# A nanobody against KefF, one variant at a time

A single tryptophan, carried on a loop, stands out in a site made largely of charged, polar and aliphatic residues. The site belongs to KefF, the ancillary protein of a glutathione-regulated potassium-efflux system in Pseudomonadota, and the binder is a 122-residue nanobody. All structures and effects on binding described here are computed, not measured.

Target sequence: MHALIVVAHHQPRSLTHSVATQIAEGLTQAEPANTCEIADLYAQGFQPVFGAADFAVHHREALPPADVQAEHARIDRADALVLVFPVYWWSMPALLKGWIDRVFSNGWAFDYGSDQKHIKKLQRLRVHLVGLGGADAGAFQRHGYAAAMKAQIEHGIFDYSGATVQSSTLLLESESSDPQGHLQTAYKIGVRIFPVPGGSEPAREGTRAVELIAS

Starting binder sequence: DVQLVESGGGLVQPGGSLRLSCAASGRTSDIDIMGWFRQAPGKEREFIGAIYLRSGSTYYALSEKGRFTISRDNSKNTLYLQMNSLRPEDTAVYYCAARIVIVTVGENIEYWGQGTLVTVSS

Co-folded model of the target and the binder:
């Protein structure tokens, strides 16, 4: 199976990139036939700003621009989409959010037109969210930020398009000088992206919360 | 290289139906997207719809409002456009197009057929 791991951080030596690498390692270790692609949106110079060409796509007047179609091709090859990003202002960073704005377009991710029918088009896509935050869990819970992220991202983007968020993990207090705990967690996320013959996932008590983001 | 040859155009009465075909040859395994366009006399080329060949997902212009259907036959590398409830304003040259998406640089290569004329007249 193939995973697309999308990374949105300006420094290639960041903890965010190291987390993505550990997810890729875990994925391959679980099953050597698994493959992955790491898409570094910052290194690509992906243009995040929704413009006139994207507006024409939203209104079903044109095909997507070539850069958006390239991202569609990457996602269409993947069985799973993994988003690895720093949490900025309790949400996605601007680069990743702009990638969503332009890539998850009307006509590809969903169909919505003048007949007011809404058709989800990404039911086959599995999604994993891995956010890195400097704040502690209490800060996210006390103000409802985790619930707000879930509503905006899991429901507002992926459920709207029909994609299933299989896991959502928040790696908190990420400013430590020794990030080994987060890297170990990232490796374990990678191991579990795809089901392994023999059902290892059911053995992990289905009632245990694997997500760090509160519902 | 990709070569595209349209066929099935002709004269049809209003309210009639017509099926256009587009036969693709050459580097057909590299094609990511195929689509239909039309150009009426004195007008700019207009998008009709497309299909993403890997997913089979279709993408239609809103102006067609369900009268046109795109399908394909993978065994023959053929794209179809089924046109129903034809009107005089559908009179145009209909073009098939193909795109190869170059993911690494975010670009594509477009190929066009020569077109087939559809005339809707009483």
């Amino acid at each position: 199976m193939h995973a697309l791991i999308v990374v949105a951080h300006h420094q290639p030596r960041s903890l965010t990139h190291s987390v993505a690498t550990q997810i890729a390692e875990g994925l391959t270790q679980a099953e050597p036939a698994n493959t992955c692609e790491i898409a570094d949106l910052y290194a690509q110079g992906f243009q995040p700003v929704f413009g006139a060409a994207d507006f024409a796509v939203h209104h079903r007047e044109a095909l997507p621009p070539a850069d958006v179609q390239a991202e569609h091709a990457r996602i269409d090859r993947a069985d799973a989409l993994v988003l690895v990003f720093p949490v900025y202002w309790w949400s996605m960073p601007a680069l990743l959010k702009g990638w969503i704005d332009r890539v998850f377009s009307n006509g590809w991710a969903f169909d919505y037109g003048s007949d007011q029918k809404h058709i989800k088009k990404l039911q086959r896509l599995r999604v994993h969210l891995v956010g890195l935050g400097g704040a502690d869990a209490g800060a996210f819970q006390r103000h409802g930020y985790a619930a707000a992220m879930k509503a905006q991202i899991e429901h507002g983007i992926f459920d709207y398009s029909g994609a299933t968020v299989q896991s959502s993990t928040l790696l908190l207090e990420s400013e430590s000088s020794d990030p080994q705990g987060h890297l170990q967690t990232a490796y374990k996320i990678g191991v579990r992206i795809f089901p392994v013959p023999g059902g290892s996932e059911p053995a992990r008590e289905g009632t245990r919360a694997v997500e760090l983001i509160a519902s | 290289d990709v070569q595209l040859v349209e066929s099935g155009g002709g004269l049809v009465q209003p309210g009639g139906s017509l099926r256009l075909s587009c036969a693709a040859s050459g580097r057909t395994s590299d094609i990511d997207i195929m689509g239909w366009f039309r150009q009426a006399p004195g007008k700019e080329r207009e998008f009709i719809g497309a299909i993403y060949l890997r997913s089979g997902s279709t993408y239609y212009a809103l102006s067609e409002k369900g009268r046109f259907t795109i399908s394909r036959d993978n065994s023959k590398n053929t794209l179809y456009l089924q046109m129903n409830s034809l009107r005089p304003e559908d009179t145009a040259v209909y073009y098939c197009a193909a795109r190869i998406v170059i993911v690494t640089v975010g670009e594509n290569i477009e190929y066009w057929g020569q077109g087939t004329l559809v005339t809707v007249s009483s």

In the starting model, the binder's CDR2 loop spans target residues Arg60, Asp76, Trp108 and Lys121. Its CDR3 loop lies against target Leu63 and the helix running through Asp67, Gln69 and Arg74.

## Y52F

Binder Tyr52, in CDR2, becomes phenylalanine, and the predicted outcome is a decline in binding. The tyrosine rests against target Trp108, whereas the variant cannot be placed on the target with confidence. Only the hydroxyl is removed, which suggests that it matters, although the starting contacts do not show why. Tyr52 stays.

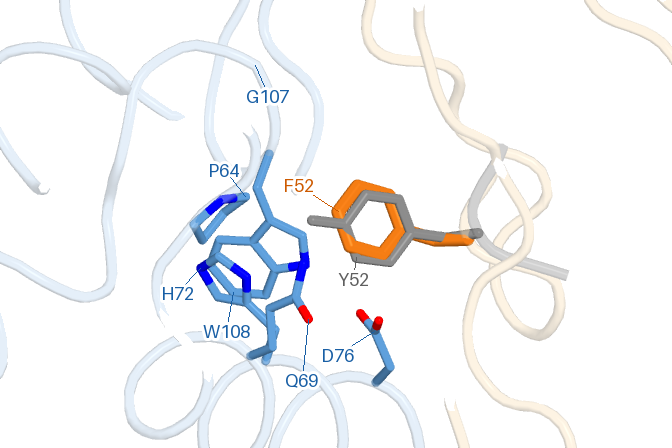
Y52F is shown near target His72 and Trp108, with the old side chain gray, the new one orange and target residues blue. Throughout, dashed lines are the polar contacts of just the one model drawn; the text follows the consensus of the predictions, so the two can differ.

## S55R

The S55R variant, also in CDR2, is predicted to bind better than the starting design. Serine only grazes target Asp76. Arginine forms a salt bridge with it, lies against target Trp108 and hydrogen-bonds to the backbones of Trp108 and Lys121. Its reach and positive charge probably suit this acidic spot. Binder Phe47 also gains contact with target Glu61 and Ala62. The change is carried forward.

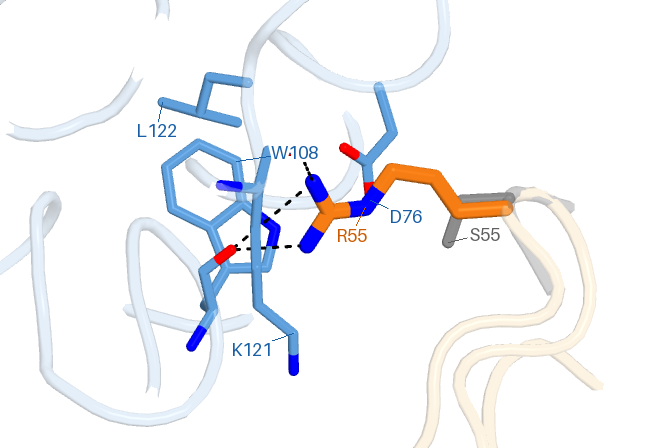
S55R is shown with target Asp76, Trp108 and Lys121.

## R55Y

With R55Y in place, the binder is expected to bind far worse than the best design so far. No reliable pose remains. Tyrosine cannot reproduce the salt bridge to target Asp76, and its rigid ring may fit poorly in a space that accepts serine or flexible arginine. Arg55 stays.

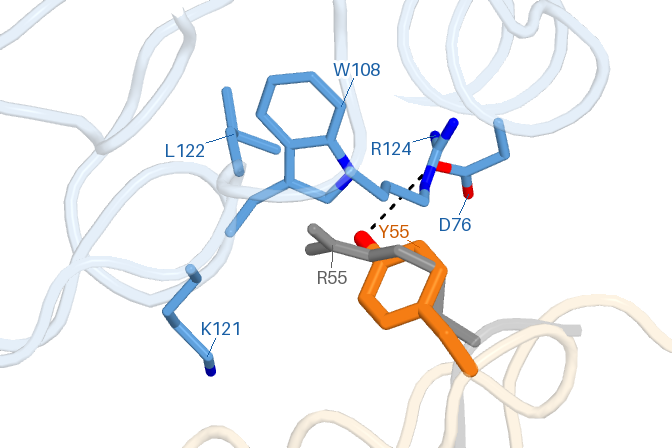
R55Y is shown with target Asp76, Trp108 and Arg124.

## R54D and Y59H

In the model, the CDR2 pair R54D and Y59H is a large downgrade. Binder Arg54 lies against target Asp76 and Arg77, while binder Tyr59 touches target Arg60, Leu63 and Gly107 and hydrogen-bonds to the backbones of Val57 and Ala62. The variant has no dependable pose. Aspartate may repel Asp76, and histidine may fill the tyrosine's space poorly, but the effects cannot be separated. Neither change is kept.

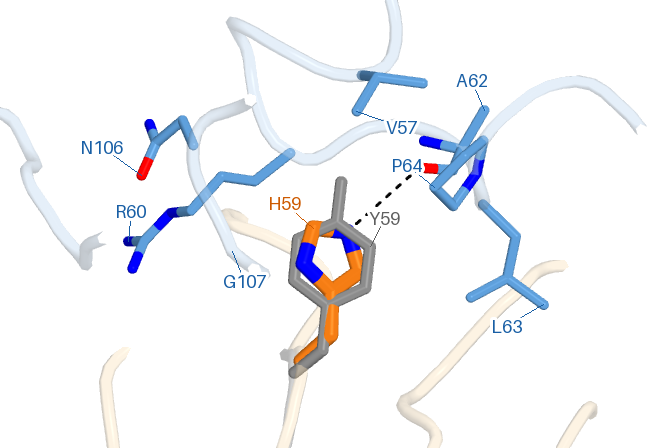
Y59H is shown with target Val57, Arg60, Ala62 and Gly107.

## Y59K

Compared with the best design so far, the binder carrying Y59K shows a large loss of predicted affinity. Its placement is again uncertain. Lysine lacks the broad face of a ring and would bring positive charge near target Arg60, either of which could be costly. Tyr59 stays.

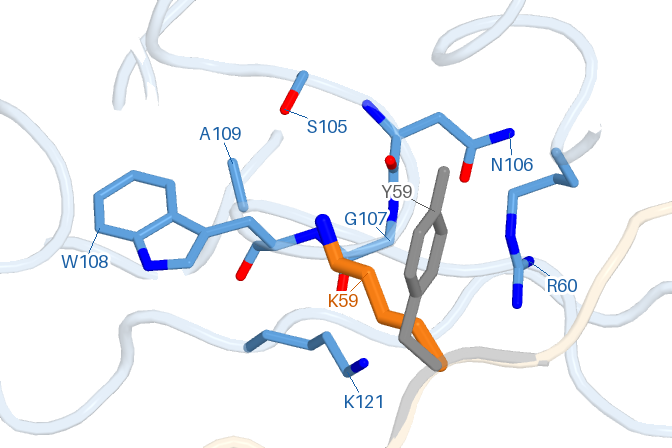
Y59K is laid onto the earlier design's pose, beside target Arg60, Gly107 and Trp108.

## Y52L

Binder Tyr52 becomes leucine, and predicted binding declines steeply. The model finds no convincing arrangement for the complex. Leucine is hydrophobic but branched, so the contact with target Trp108 may need a flat aromatic surface. The change is dropped.

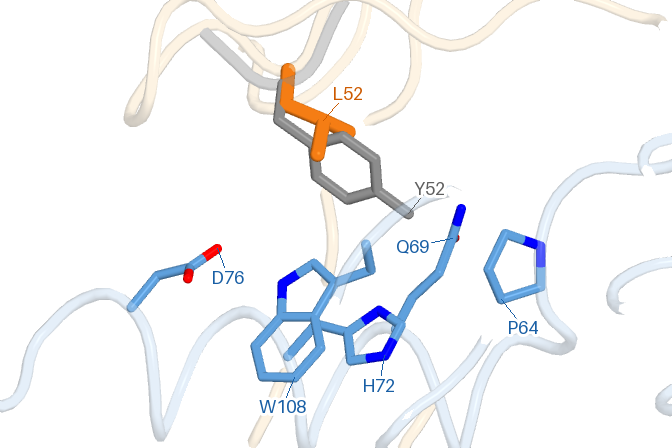
Y52L is shown with target His72, Asp76 and Trp108.

## Y52R

The Y52R variant is modelled as a far worse binder than the best design so far. It too lacks a trustworthy pose. Arginine has a planar tip and can donate hydrogen bonds, but a charged, flexible chain appears to be no substitute for tyrosine against target Trp108. Tyr52 stays.

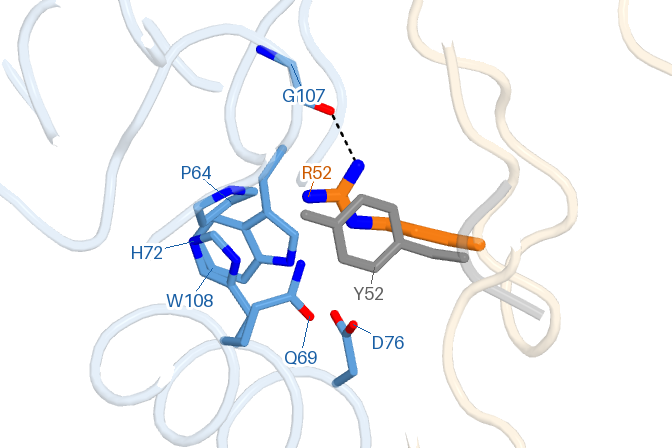
Y52R is shown with target Gln69, His72 and Trp108.

## S57I

With S57I in CDR2, the binder is expected to bind about as well as the best design so far. Isoleucine leans on target Lys121, which serine only brushes. Among other shifts, binder Tyr52 gains contact with target His72, while binder Arg55 loses its hold on target Trp108 and nears the like-charged Arg124. The gains and losses may cancel, and Ser57 stays.

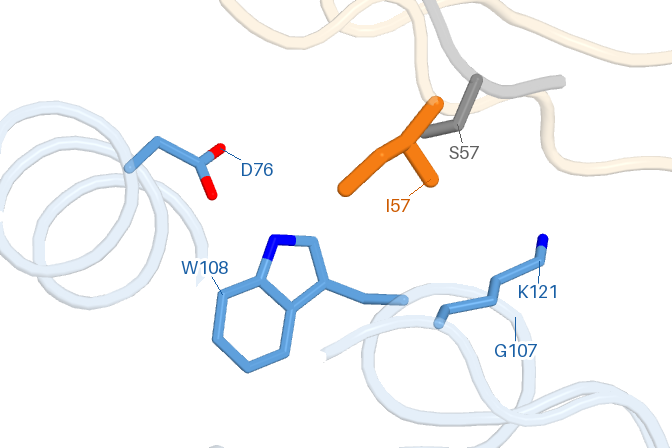
S57I is shown with target Trp108 and Lys121.

## G106K

By computation, the CDR3 change G106K makes little difference to binding. Glycine shares a backbone-to-backbone hydrogen bond with target Asp67. Lysine gives this up, lies along target Asp67 and Ala70, and bonds to the backbone of Gln44. There seems to be room for a long side chain but no net reward, and Gly106 stays.

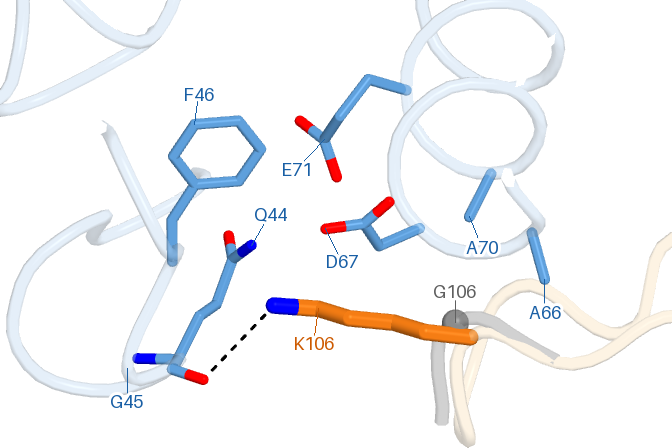
G106K is shown with target Gln44, Asp67 and Ala70.

## R99Y

Relative to the best design so far, the binder carrying R99Y in CDR3 shows a large gain in predicted affinity. Arginine touches target Leu63 and hydrogen-bonds to Gln69; tyrosine keeps only the Leu63 contact. Binder Ile33 now also meets Leu63, and binder Tyr52 meets target His72. An aromatic ring probably covers the leucine better than a charged group does, outweighing the lost hydrogen bond. Tyr99 is carried forward with Arg55.

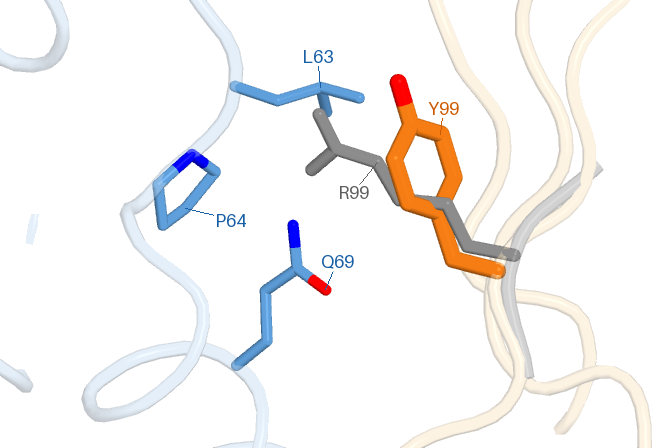
R99Y is shown with target Leu63, Pro64 and Gln69.

## R55S

Binder Arg55 returns to serine, and predicted binding is about unchanged. The salt bridge to target Asp76 and the arginine's hydrogen bonds disappear, while binder Ser57 gains a hydrogen bond to target Lys121. That bond may compensate, or arginine may matter less once Tyr99 is present. The best design so far retains Arg55.

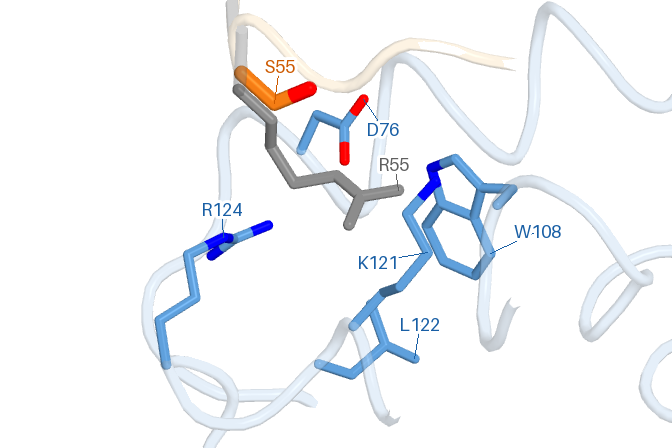
R55S is shown with target Asp76, Trp108 and Lys121.

## G106K and N108L

The variant with both G106K and N108L in CDR3 is predicted to bind far worse. Binder Lys106 forms a salt bridge with target Glu71 but loses the backbone bond to Asp67. Binder Leu108 touches target Ala66 and Gln69 without the hydrogen bond that asparagine makes to Gln69. G106K alone is neutral in an earlier background, so suspicion falls on leucine, though its effect is not isolated. Both changes are dropped.

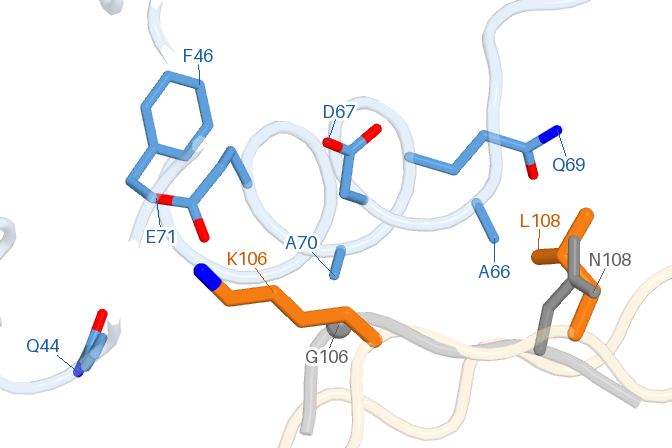
G106K and N108L are shown with target Ala66, Asp67, Gln69 and Glu71.

## N108T

With only N108T in place, the binder is expected to bind worse than the best design so far. Threonine touches target Ala66 and Gln69 but loses the hydrogen bond, and binder Ile33 parts from target Leu63. The longer amide side chain of asparagine probably reaches Gln69 in a way that threonine's hydroxyl cannot. Asn108 stays.

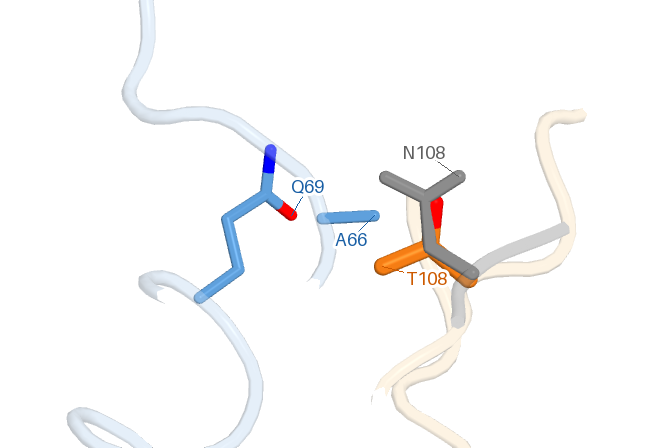
N108T is shown with target Ala66 and Gln69.

## Y59K in the Tyr99 background

Modelled with binder Tyr99 present, Y59K is a downgrade. Lysine keeps contact with target Gly107 and bonds to the backbone of Ala62, but loses the tyrosine's contact with Arg60 and its bond to the backbone of Val57. The penalty is milder than before, perhaps because the rest of the interface is more secure. Tyr59 stays.

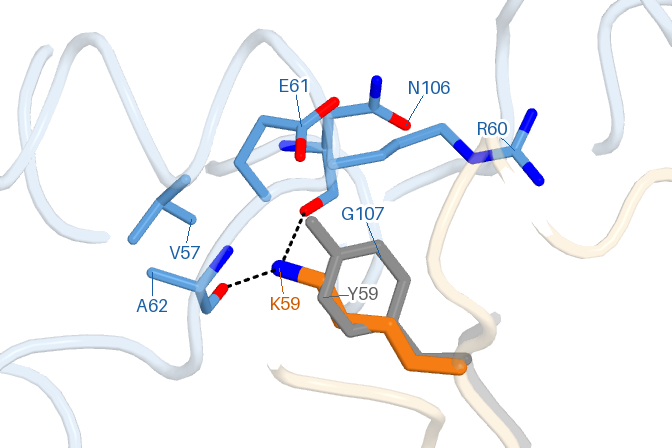
Y59K is shown with target Val57, Arg60, Ala62 and Gly107.

## R54L and Y59F

Against the best design so far, the binder carrying R54L and Y59F shows a gain in predicted affinity. Binder Leu54 keeps the contacts with target Asp76 and Arg77 while removing a positive charge beside the latter. Binder Phe59 gives up a hydrogen bond and settles against target Val57, Pro64 and Gly107, a setting that plausibly suits a nonpolar ring. Binder Arg55 also shifts, losing its salt bridge to target Asp76 and pairing with Asp79. Neither change can be credited alone, and both are carried forward.

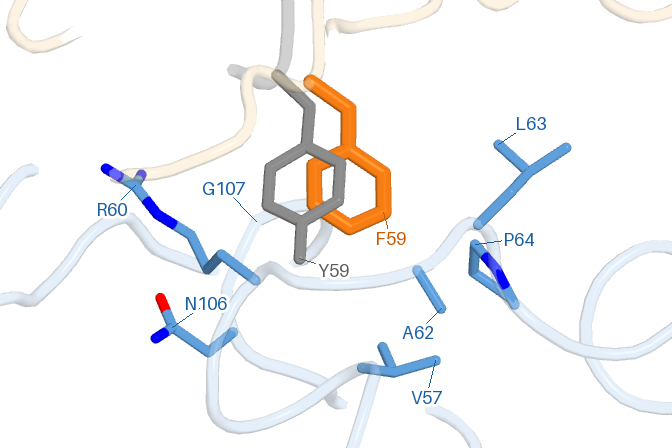
Y59F is shown with target Val57, Pro64 and Gly107.

## R55I and G106P

The changes R55I and G106P are made together, and predicted binding falls sharply. Binder Ile55 still touches target Asp76 and Arg124 but loses the salt bridge to Asp79 and the bond to the Asp76 backbone. Proline, which restricts the backbone and lacks an amide hydrogen, loses the bond to target Asp67. Binder Phe59 also slips from target Val57 and Pro64. Either change could be responsible, and neither is kept.

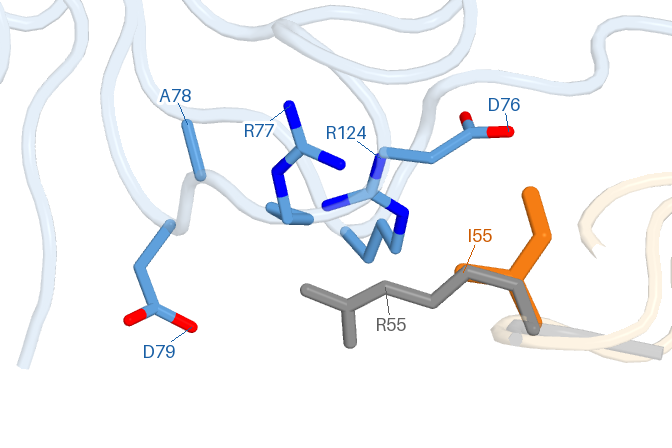
R55I is shown with target Asp76, Asp79 and Arg124.

## The design with R54L, S55R, Y59F and R99Y

The best design overall carries these four changes. Its interface is modelled with confidence, and it is predicted to bind far better than the starting design.

Final binder sequence: DVQLVESGGGLVQPGGSLRLSCAASGRTSDIDIMGWFRQAPGKEREFIGAIYLLRGSTFYALSEKGRFTISRDNSKNTLYLQMNSLRPEDTAVYYCAAYIVIVTVGENIEYWGQGTLVTVSS

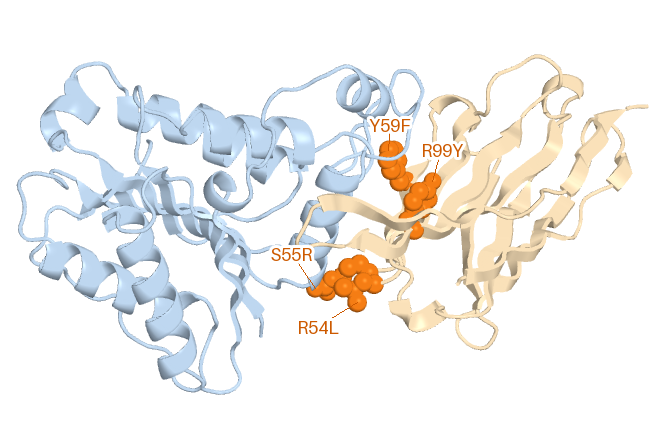
The whole final complex is shown with the target pale blue, the binder pale orange and the side chains that differ from the start as orange spheres.

## What KefF asks of a binder

The predictions favor aromatic side chains at three binder positions. Tyr52 rests on target Trp108 and, in the final model, hydrogen-bonds to His72, which may explain why even phenylalanine falls short. Tyr99 covers target Leu63. Position 59 prefers tyrosine or phenylalanine, the latter tested only alongside Leu54.

Around these rings, the models favor binder Asn108 for its hydrogen bond to target Gln69, and they retain Gly106 against the backbone of target Asp67. Arginine at binder position 55 suits target Asp76 and Asp79, although its advantage over serine depends on the background. Extra bulk from Ile57 or Lys106 alone brings no predicted benefit.

The predictions argue against replacing binder Tyr52, and against lysine at 59, tyrosine at 55 or threonine at 108. They also disfavor R54D with Y59H, G106K with N108L, and R55I with G106P, each judged as a pair.